# Reading nanobody substitutions against a DUF3297 protein

The target is a DUF3297 domain-containing protein from Malikia, possibly just one domain of it.

Target sequence: MSDNRPALPDHLSIDPRSPHHVAAVFEHDIGILFNGKDRSDVCEYCISEGWVKVPAGKTVDRKGFPLLIKLKGQVEVFYR

The binder is a nanobody with three binding loops, CDR1 to CDR3, numbered sequentially along the chain and not by an antibody scheme.

Starting sequence: QVQLVESGGGLVQTGDSLRLSCAASGRDSFLPNMGWFRQAPGKERELVAAIKWGSERAYYADFAKGRFTISRDNAKNMLYLRMSSLKPEDTAVYYCAASFGISLRGLHPDVHYWGQGTQVTVSS

Modelled complex:
């Protein structure tokens, strides 16, 4: 059996309204390391620019999605 | 605050089928990442299946492939797990989970939401 999972993109958002939403990768269990630590609250990442976006607290947009803040650091991604 | 309430668990026999349901309520029905976990006594909680909002295909753990089917009804804010060909090894508390994040697992209260769990017991 070959691994047919698509390559994880450089930039990925969980938000389906984002141009960086890649539906095919979400059919797999994705892990994200930020500065070497597994981080479960990442809603968007960019490896080449070195950041993740995480909720900025309880504030939400019109659709109820959390407003995000950007944290700069080293990003690694993998399929679990 | 999102609330998740599971139902449909119970005692069944090896080979039986069972459908779990999860009702999501609270602020917004948009939940990009939902799924089911299970936890047997003395073991870590493990991912069973996950499905993204708007996707027809889902992730399944190896033990669930071919036996379990996850589905969701976005209009009703319901998540389902149909389990067939049940084995004693499937005995566990089953938890509904939802996440605004890329990862479904986690405890961040603004990102991850968990139900209270429903017991599934499969006898020989």

The site combines strands, a short helical stretch and loops. Binder I102, in CDR3, nestles among target L12, F26, I30, I32, C43, E44 and Y45, and forms a backbone-to-backbone hydrogen bond with target V42. Nearby lie the target's acidic E27 and D29 and its nonpolar I14, F65 and P66.

All structures and effects on binding here are computed, and none has been tested experimentally. Each candidate is built on the working design, the best so far, and compared with it.

## P32I

Is the interaction with the target likely to be reinforced by P32I in CDR1?

Result: No, likely undermined. Binder P32 rests against target I14, while isoleucine finds no lasting contact. Proline's ring restricts the backbone, so the substitution may cost both a contact and the loop's shape. P32 stays.

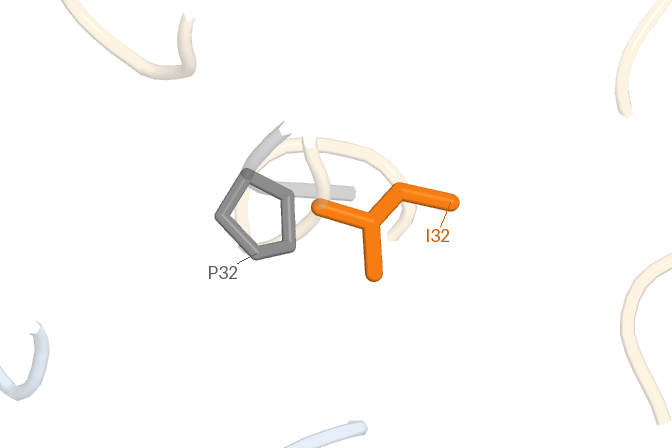
P32I, with the old binder overlaid on the new pose and no target residue near enough to draw; close-ups show the old side chain in gray, the new in orange and target residues in blue. Each close-up shows one of several predicted models, with close polar atoms joined by dashes; a bond that most other predictions lack is treated as absent in the text.

## Y59R and S103T

Does pairing Y59R in CDR2 with S103T in CDR3 favour binding or disfavour it?

Result: Neither, the prediction suggests. Binder position 59, previously unengaged, gains a salt bridge to target D29 but approaches the like-charged target R80. Binder T103 packs against target I30 and I32, where serine only grazed I30 and S40. Meanwhile binder R105 trades target D29 for D38, so the new bridge may simply replace an old one. Neither substitution is kept.

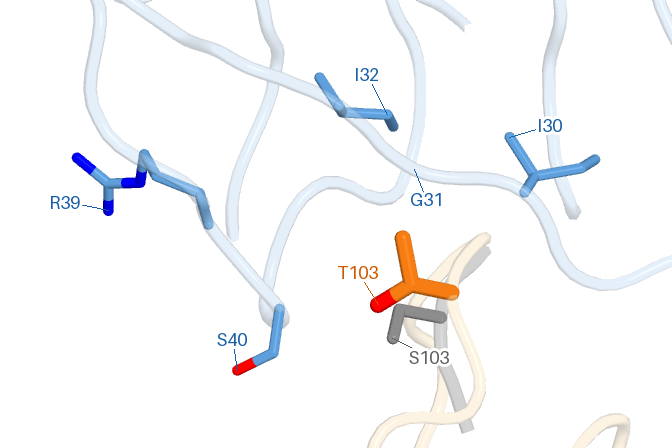
S103T beside target I30, G31, I32, R39 and S40.

## S55N

Predict the direction in which S55N in CDR2 shifts affinity.

Result: Neither direction; predicted affinity is about unchanged. Binder S55 only brushes target E27, and asparagine makes no persistent contact, so there is apparently little to lose. Binder F30 also leaves target F65 without evident cost. Serine remains.

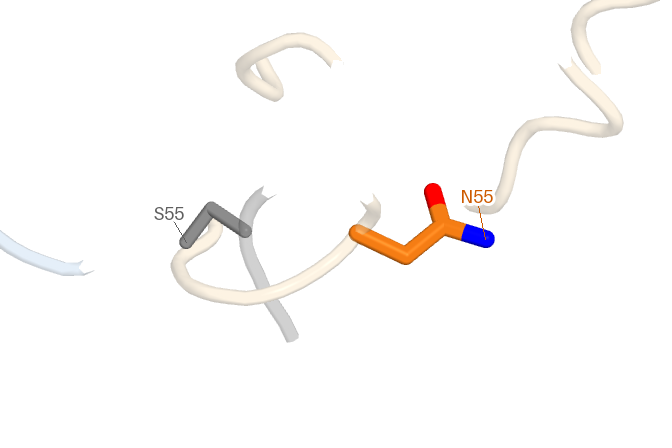
S55N, with the old binder overlaid on the new pose and no target residue close enough to show.

## V111W

Say whether V111W in CDR3 hurts or helps binding.

Result: Neither, in the model. Neither valine nor tryptophan holds a contact with the target. A large nonpolar ring presumably needs a surface to settle against before it can contribute. The working design is unchanged.

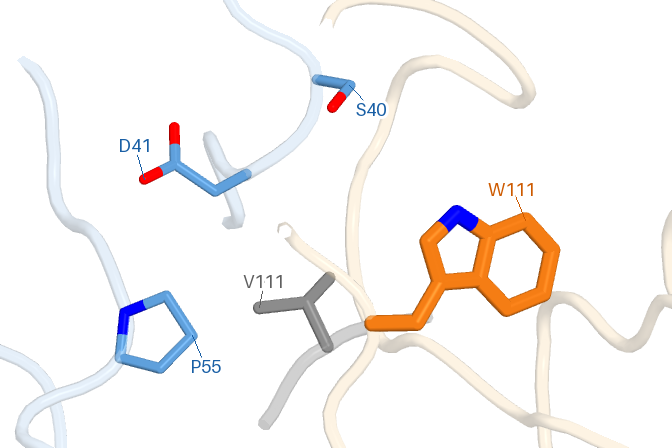
V111W near target S40, D41 and P55.

## G101L and V111T

How is binding affected by G101L and V111T together in CDR3?

Result: Negatively, by prediction. Binder G101 lightly touches target I14, V42 and C43, whereas leucine reaches target D41 and P55. Binder position 111 stays unengaged, and binder F30 loses target F65. These contacts do not explain the decline or single out either substitution. Both are dropped.

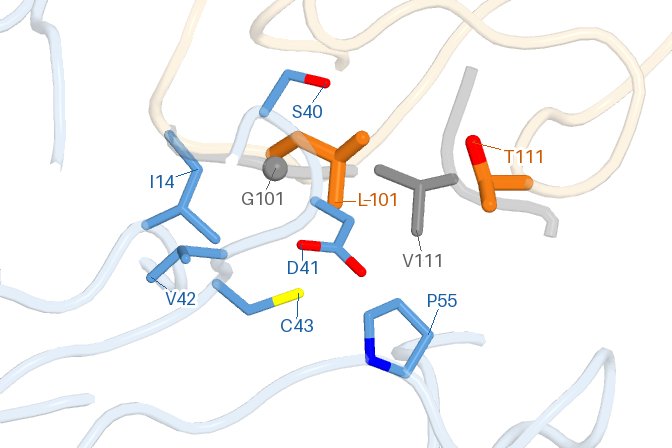
G101L and V111T, with target I14, S40, D41, V42, C43 and P55.

## D110H

Is the interaction likely to be reinforced by D110H in CDR3?

Result: No, likely left as is. Binder D110 has no stable partner, while histidine packs against target S40 and D41 and hydrogen-bonds to S40. The backbone of binder V111 also bonds to target K58. Such polar contacts may barely repay the water they displace. D110 stays.

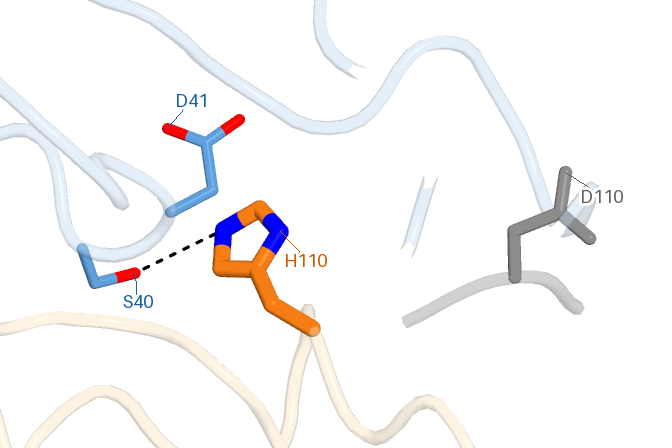
D110H beside target S40 and D41, with the old binder overlaid on the new pose.

## R27A and Y59S

Does combining R27A in CDR1 with Y59S in CDR2 favour binding or disfavour it?

Result: It is predicted to disfavour it. Neither binder position holds the target before or after, so contacts offer no explanation. One of these large side chains might support the loops, but the pair cannot tell us which. Both original residues remain.

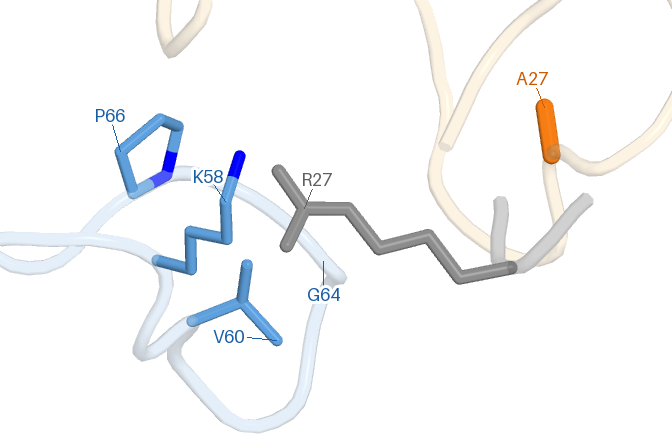
R27A, with target K58, V60, G64 and P66.

## R105A

Predict the direction in which R105A in CDR3 shifts affinity.

Result: Neither direction; computed affinity holds about level. Binder R105 forms a salt bridge with target D29 but also sits near the positive target R80. Alanine removes attraction and repulsion alike, and the two may roughly cancel. With nothing gained, R105 stays.

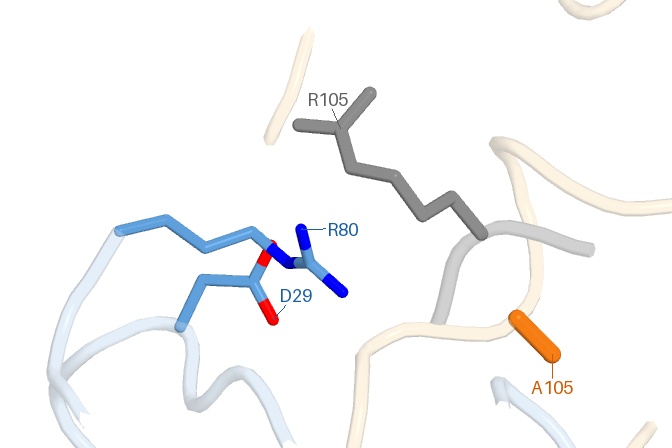
R105A near target D29 and R80.

## P32M

Say whether P32M in CDR1 hurts or helps binding.

Result: It is expected to hurt. Like isoleucine, methionine gives up the proline's contact with target I14, and binder R105 also loses its bridge to target D29. Both a branched and a flexible replacement fare worse, suggesting that proline's shape matters more than nonpolar character alone. P32 is retained.

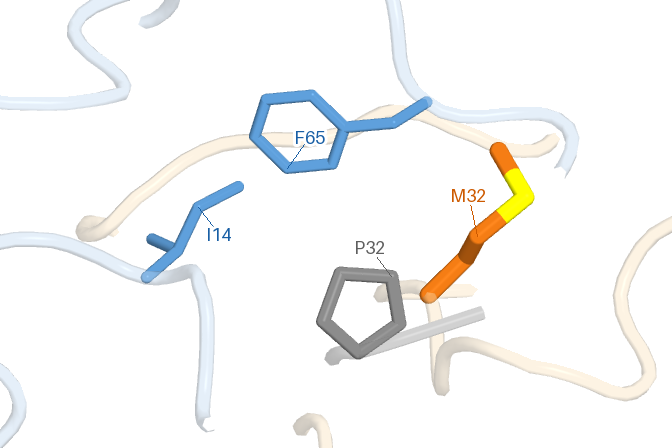
P32M, with target I14 and F65.

## G101L and I102L

How is binding affected by G101L together with I102L in CDR3?

Result: Hardly at all, as modeled. Binder L101 again reaches target D41 and P55. Binder L102 keeps the backbone bond to target V42 and much of isoleucine's packing, exchanging target I30 and E44 for I14 and V42. Binder F30 moves from target F65 to I14 and H21, and binder K52 leaves target F26. The pocket seems to accept either isomer, at least in this pairing. Neither substitution is adopted.

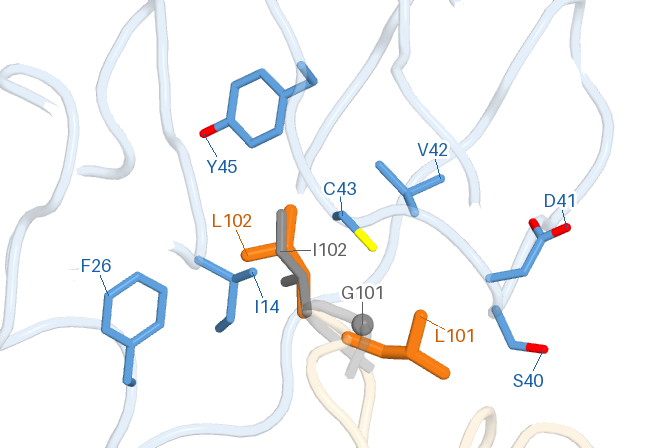
I102L and G101L among target I14, F26, S40, D41, V42, C43 and Y45.

## K52R

Is the interaction likely to be reinforced by K52R in CDR2?

Result: Yes, likely reinforced. Binder K52 only packs against target F26. Arginine keeps that contact and adds hydrogen bonds to the backbone of target F26 and H28, plus a salt bridge with target D29. The backbone of binder V111 also bonds to target K58. The charge is the same, so the gain plausibly comes from arginine's broad guanidinium group, which can serve several acceptors at once. K52R enters the working design.

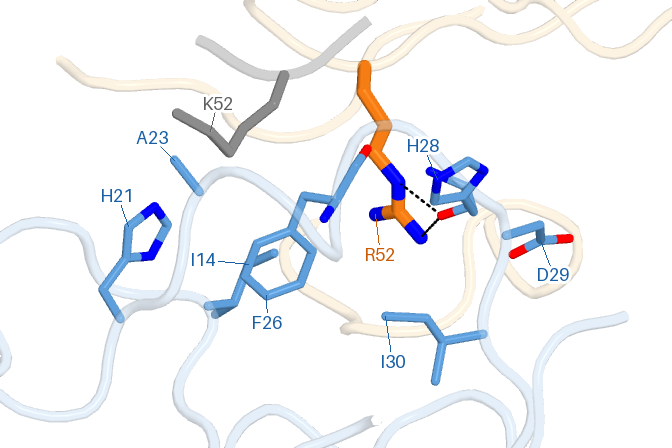
K52R beside target F26, H28, D29 and I30, with I14, H21 and A23 also drawn.

## F30P and H112M

Does pairing F30P in CDR1 with H112M in CDR3 favour binding or disfavour it?

Result: The model says it favours it. Binder position 30 gives up its packing on target P16. Binder H112 lay against target P55, K58 and P66; M112 instead makes a backbone hydrogen bond to K58, as binder V111 loses its own. Elsewhere, binder L104, H108 and V111 gain packing on target D29, D41 and P55 respectively, and binder D110 leaves the like-charged D41. The benefit may lie in this resettling of CDR3, though neither substitution can be credited alone. Both are carried forward.

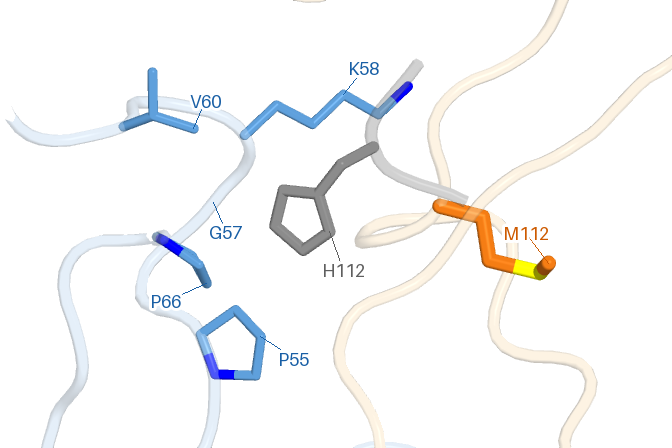
H112M near target P55, G57, K58, V60 and P66.

## R57L

Predict the direction in which R57L in CDR2 shifts affinity.

Result: Neither direction; affinity is likely unchanged. Binder R57 now only skims target E27 and H28, while leucine packs against both and against D29. However, binder R52 loses its links to target H28 and D29, and binder D110 returns near target D41, bonding to S40. Gains and losses may offset each other. R57 stays.

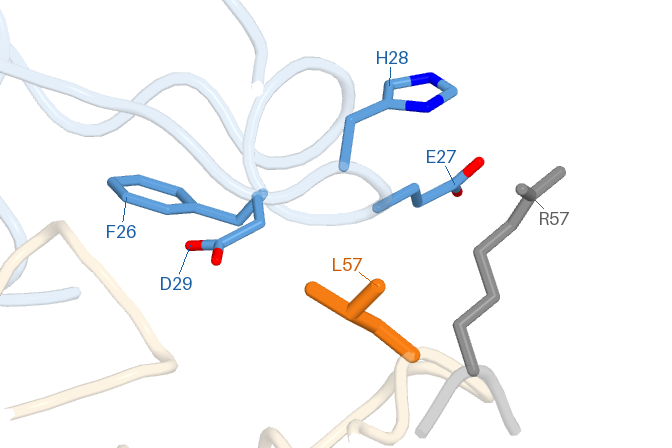
R57L beside target F26, E27, H28 and D29.

## G101T

Say whether G101T in CDR3 hurts or helps binding.

Result: It is predicted to help. Binder G101 makes only glancing contact with target I14, S40 and V42, while threonine packs against target D41. Binder S55 gains a hydrogen bond to target E27, although binder H108 and V111 lose their packing. Leucine also reached D41 without an improvement, so threonine's smaller, partly polar side chain may suit this spot better. That comparison is loose, since leucine came with other substitutions on an earlier design. G101T joins the working design.

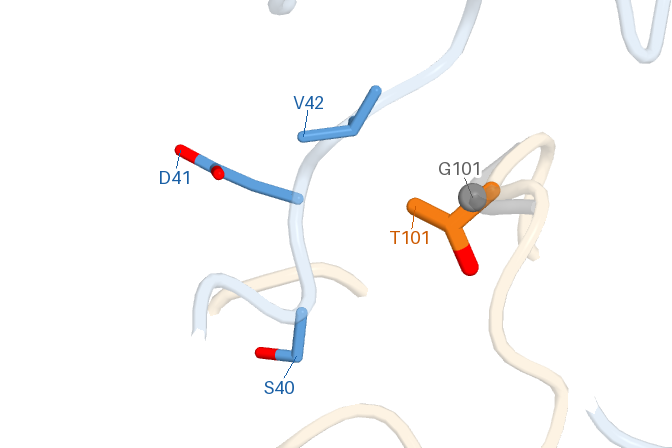
G101T beside target S40, D41 and V42.

## G54S and S103D

How is binding affected by G54S in CDR2 together with S103D in CDR3?

Result: Negatively, in the prediction. Binder position 54 loses its faint touch on target E27. Binder S103 was hydrogen-bonded to the backbone of target I30; aspartate instead packs on target S40 and bridges to R80, but lies near the negative D38. Binder R52 and L104 lose their bonds to target D29, and binder S55 its bond to E27. The new bridge apparently cannot make up for this, though either substitution could be responsible. Neither is kept.

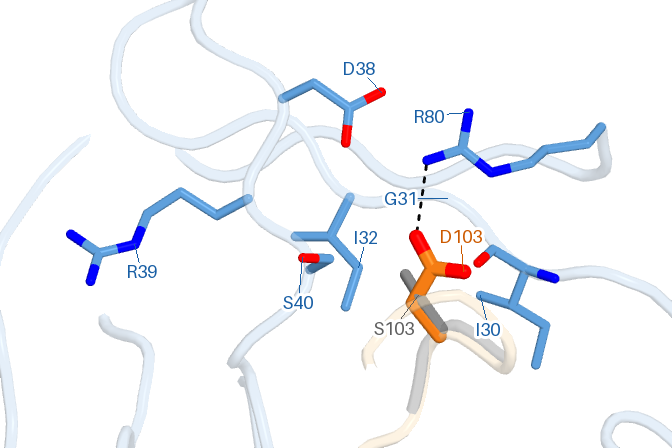
S103D among target I30, G31, I32, D38, R39, S40 and R80.

## P109A

Is the interaction likely to be reinforced by P109A in CDR3?

Result: No, likely undermined. Binder P109 just grazes target K58, and alanine just grazes target S40. Binder R52 loses its bond to the backbone of target H28. So little direct contact suggests that the proline's role is to hold CDR3 in shape. P109 remains.

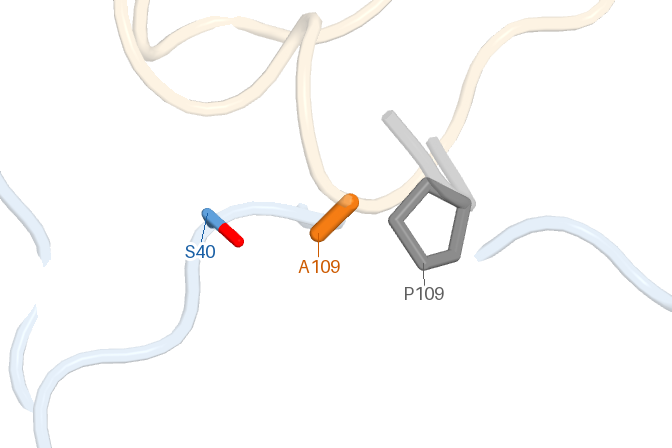
P109A near target S40.

## The resulting design

The best design carries F30P, K52R, G101T and H112M. Its predicted binding is far better than that of the starting design, and its interface is modeled with confidence.

Final sequence: QVQLVESGGGLVQTGDSLRLSCAASGRDSPLPNMGWFRQAPGKERELVAAIRWGSERAYYADFAKGRFTISRDNAKNMLYLRMSSLKPEDTAVYYCAASFTISLRGLHPDVMYWGQGTQVTVSS

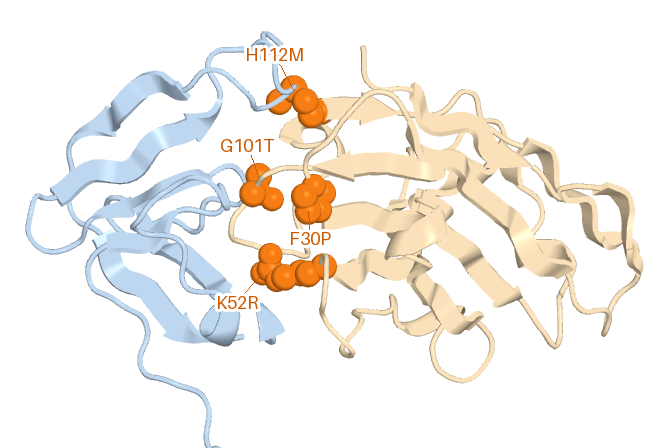
The final complex, with the target pale blue, the binder pale orange and the side chains that differ from the start as orange spheres.

## What this target wants

The predictions favour a branched nonpolar residue at binder position 102, filling the pocket around target L12, F26, I30, I32 and Y45 while its backbone pairs with V42. Beside it, they favour binder T101 against target D41. The aromatic binder F100 covers target F65 and P66, though it is never varied.

Along target F26 to I30, the models favour hydrogen-bond donors, above all arginine at binder position 52. Binder S55, S103 and the L104 backbone add to this network, whereas the salt bridge from binder R105 appears dispensable in the starting design. Binder P30 and M112 are supported only as a pair.

The predictions argue against replacing binder P32 or P109, and against the pairs R27A with Y59S, G101L with V111T, and G54S with S103D. Bulk that finds no surface brings no predicted gain, and a new salt bridge deserves caution when a like charge sits beside it.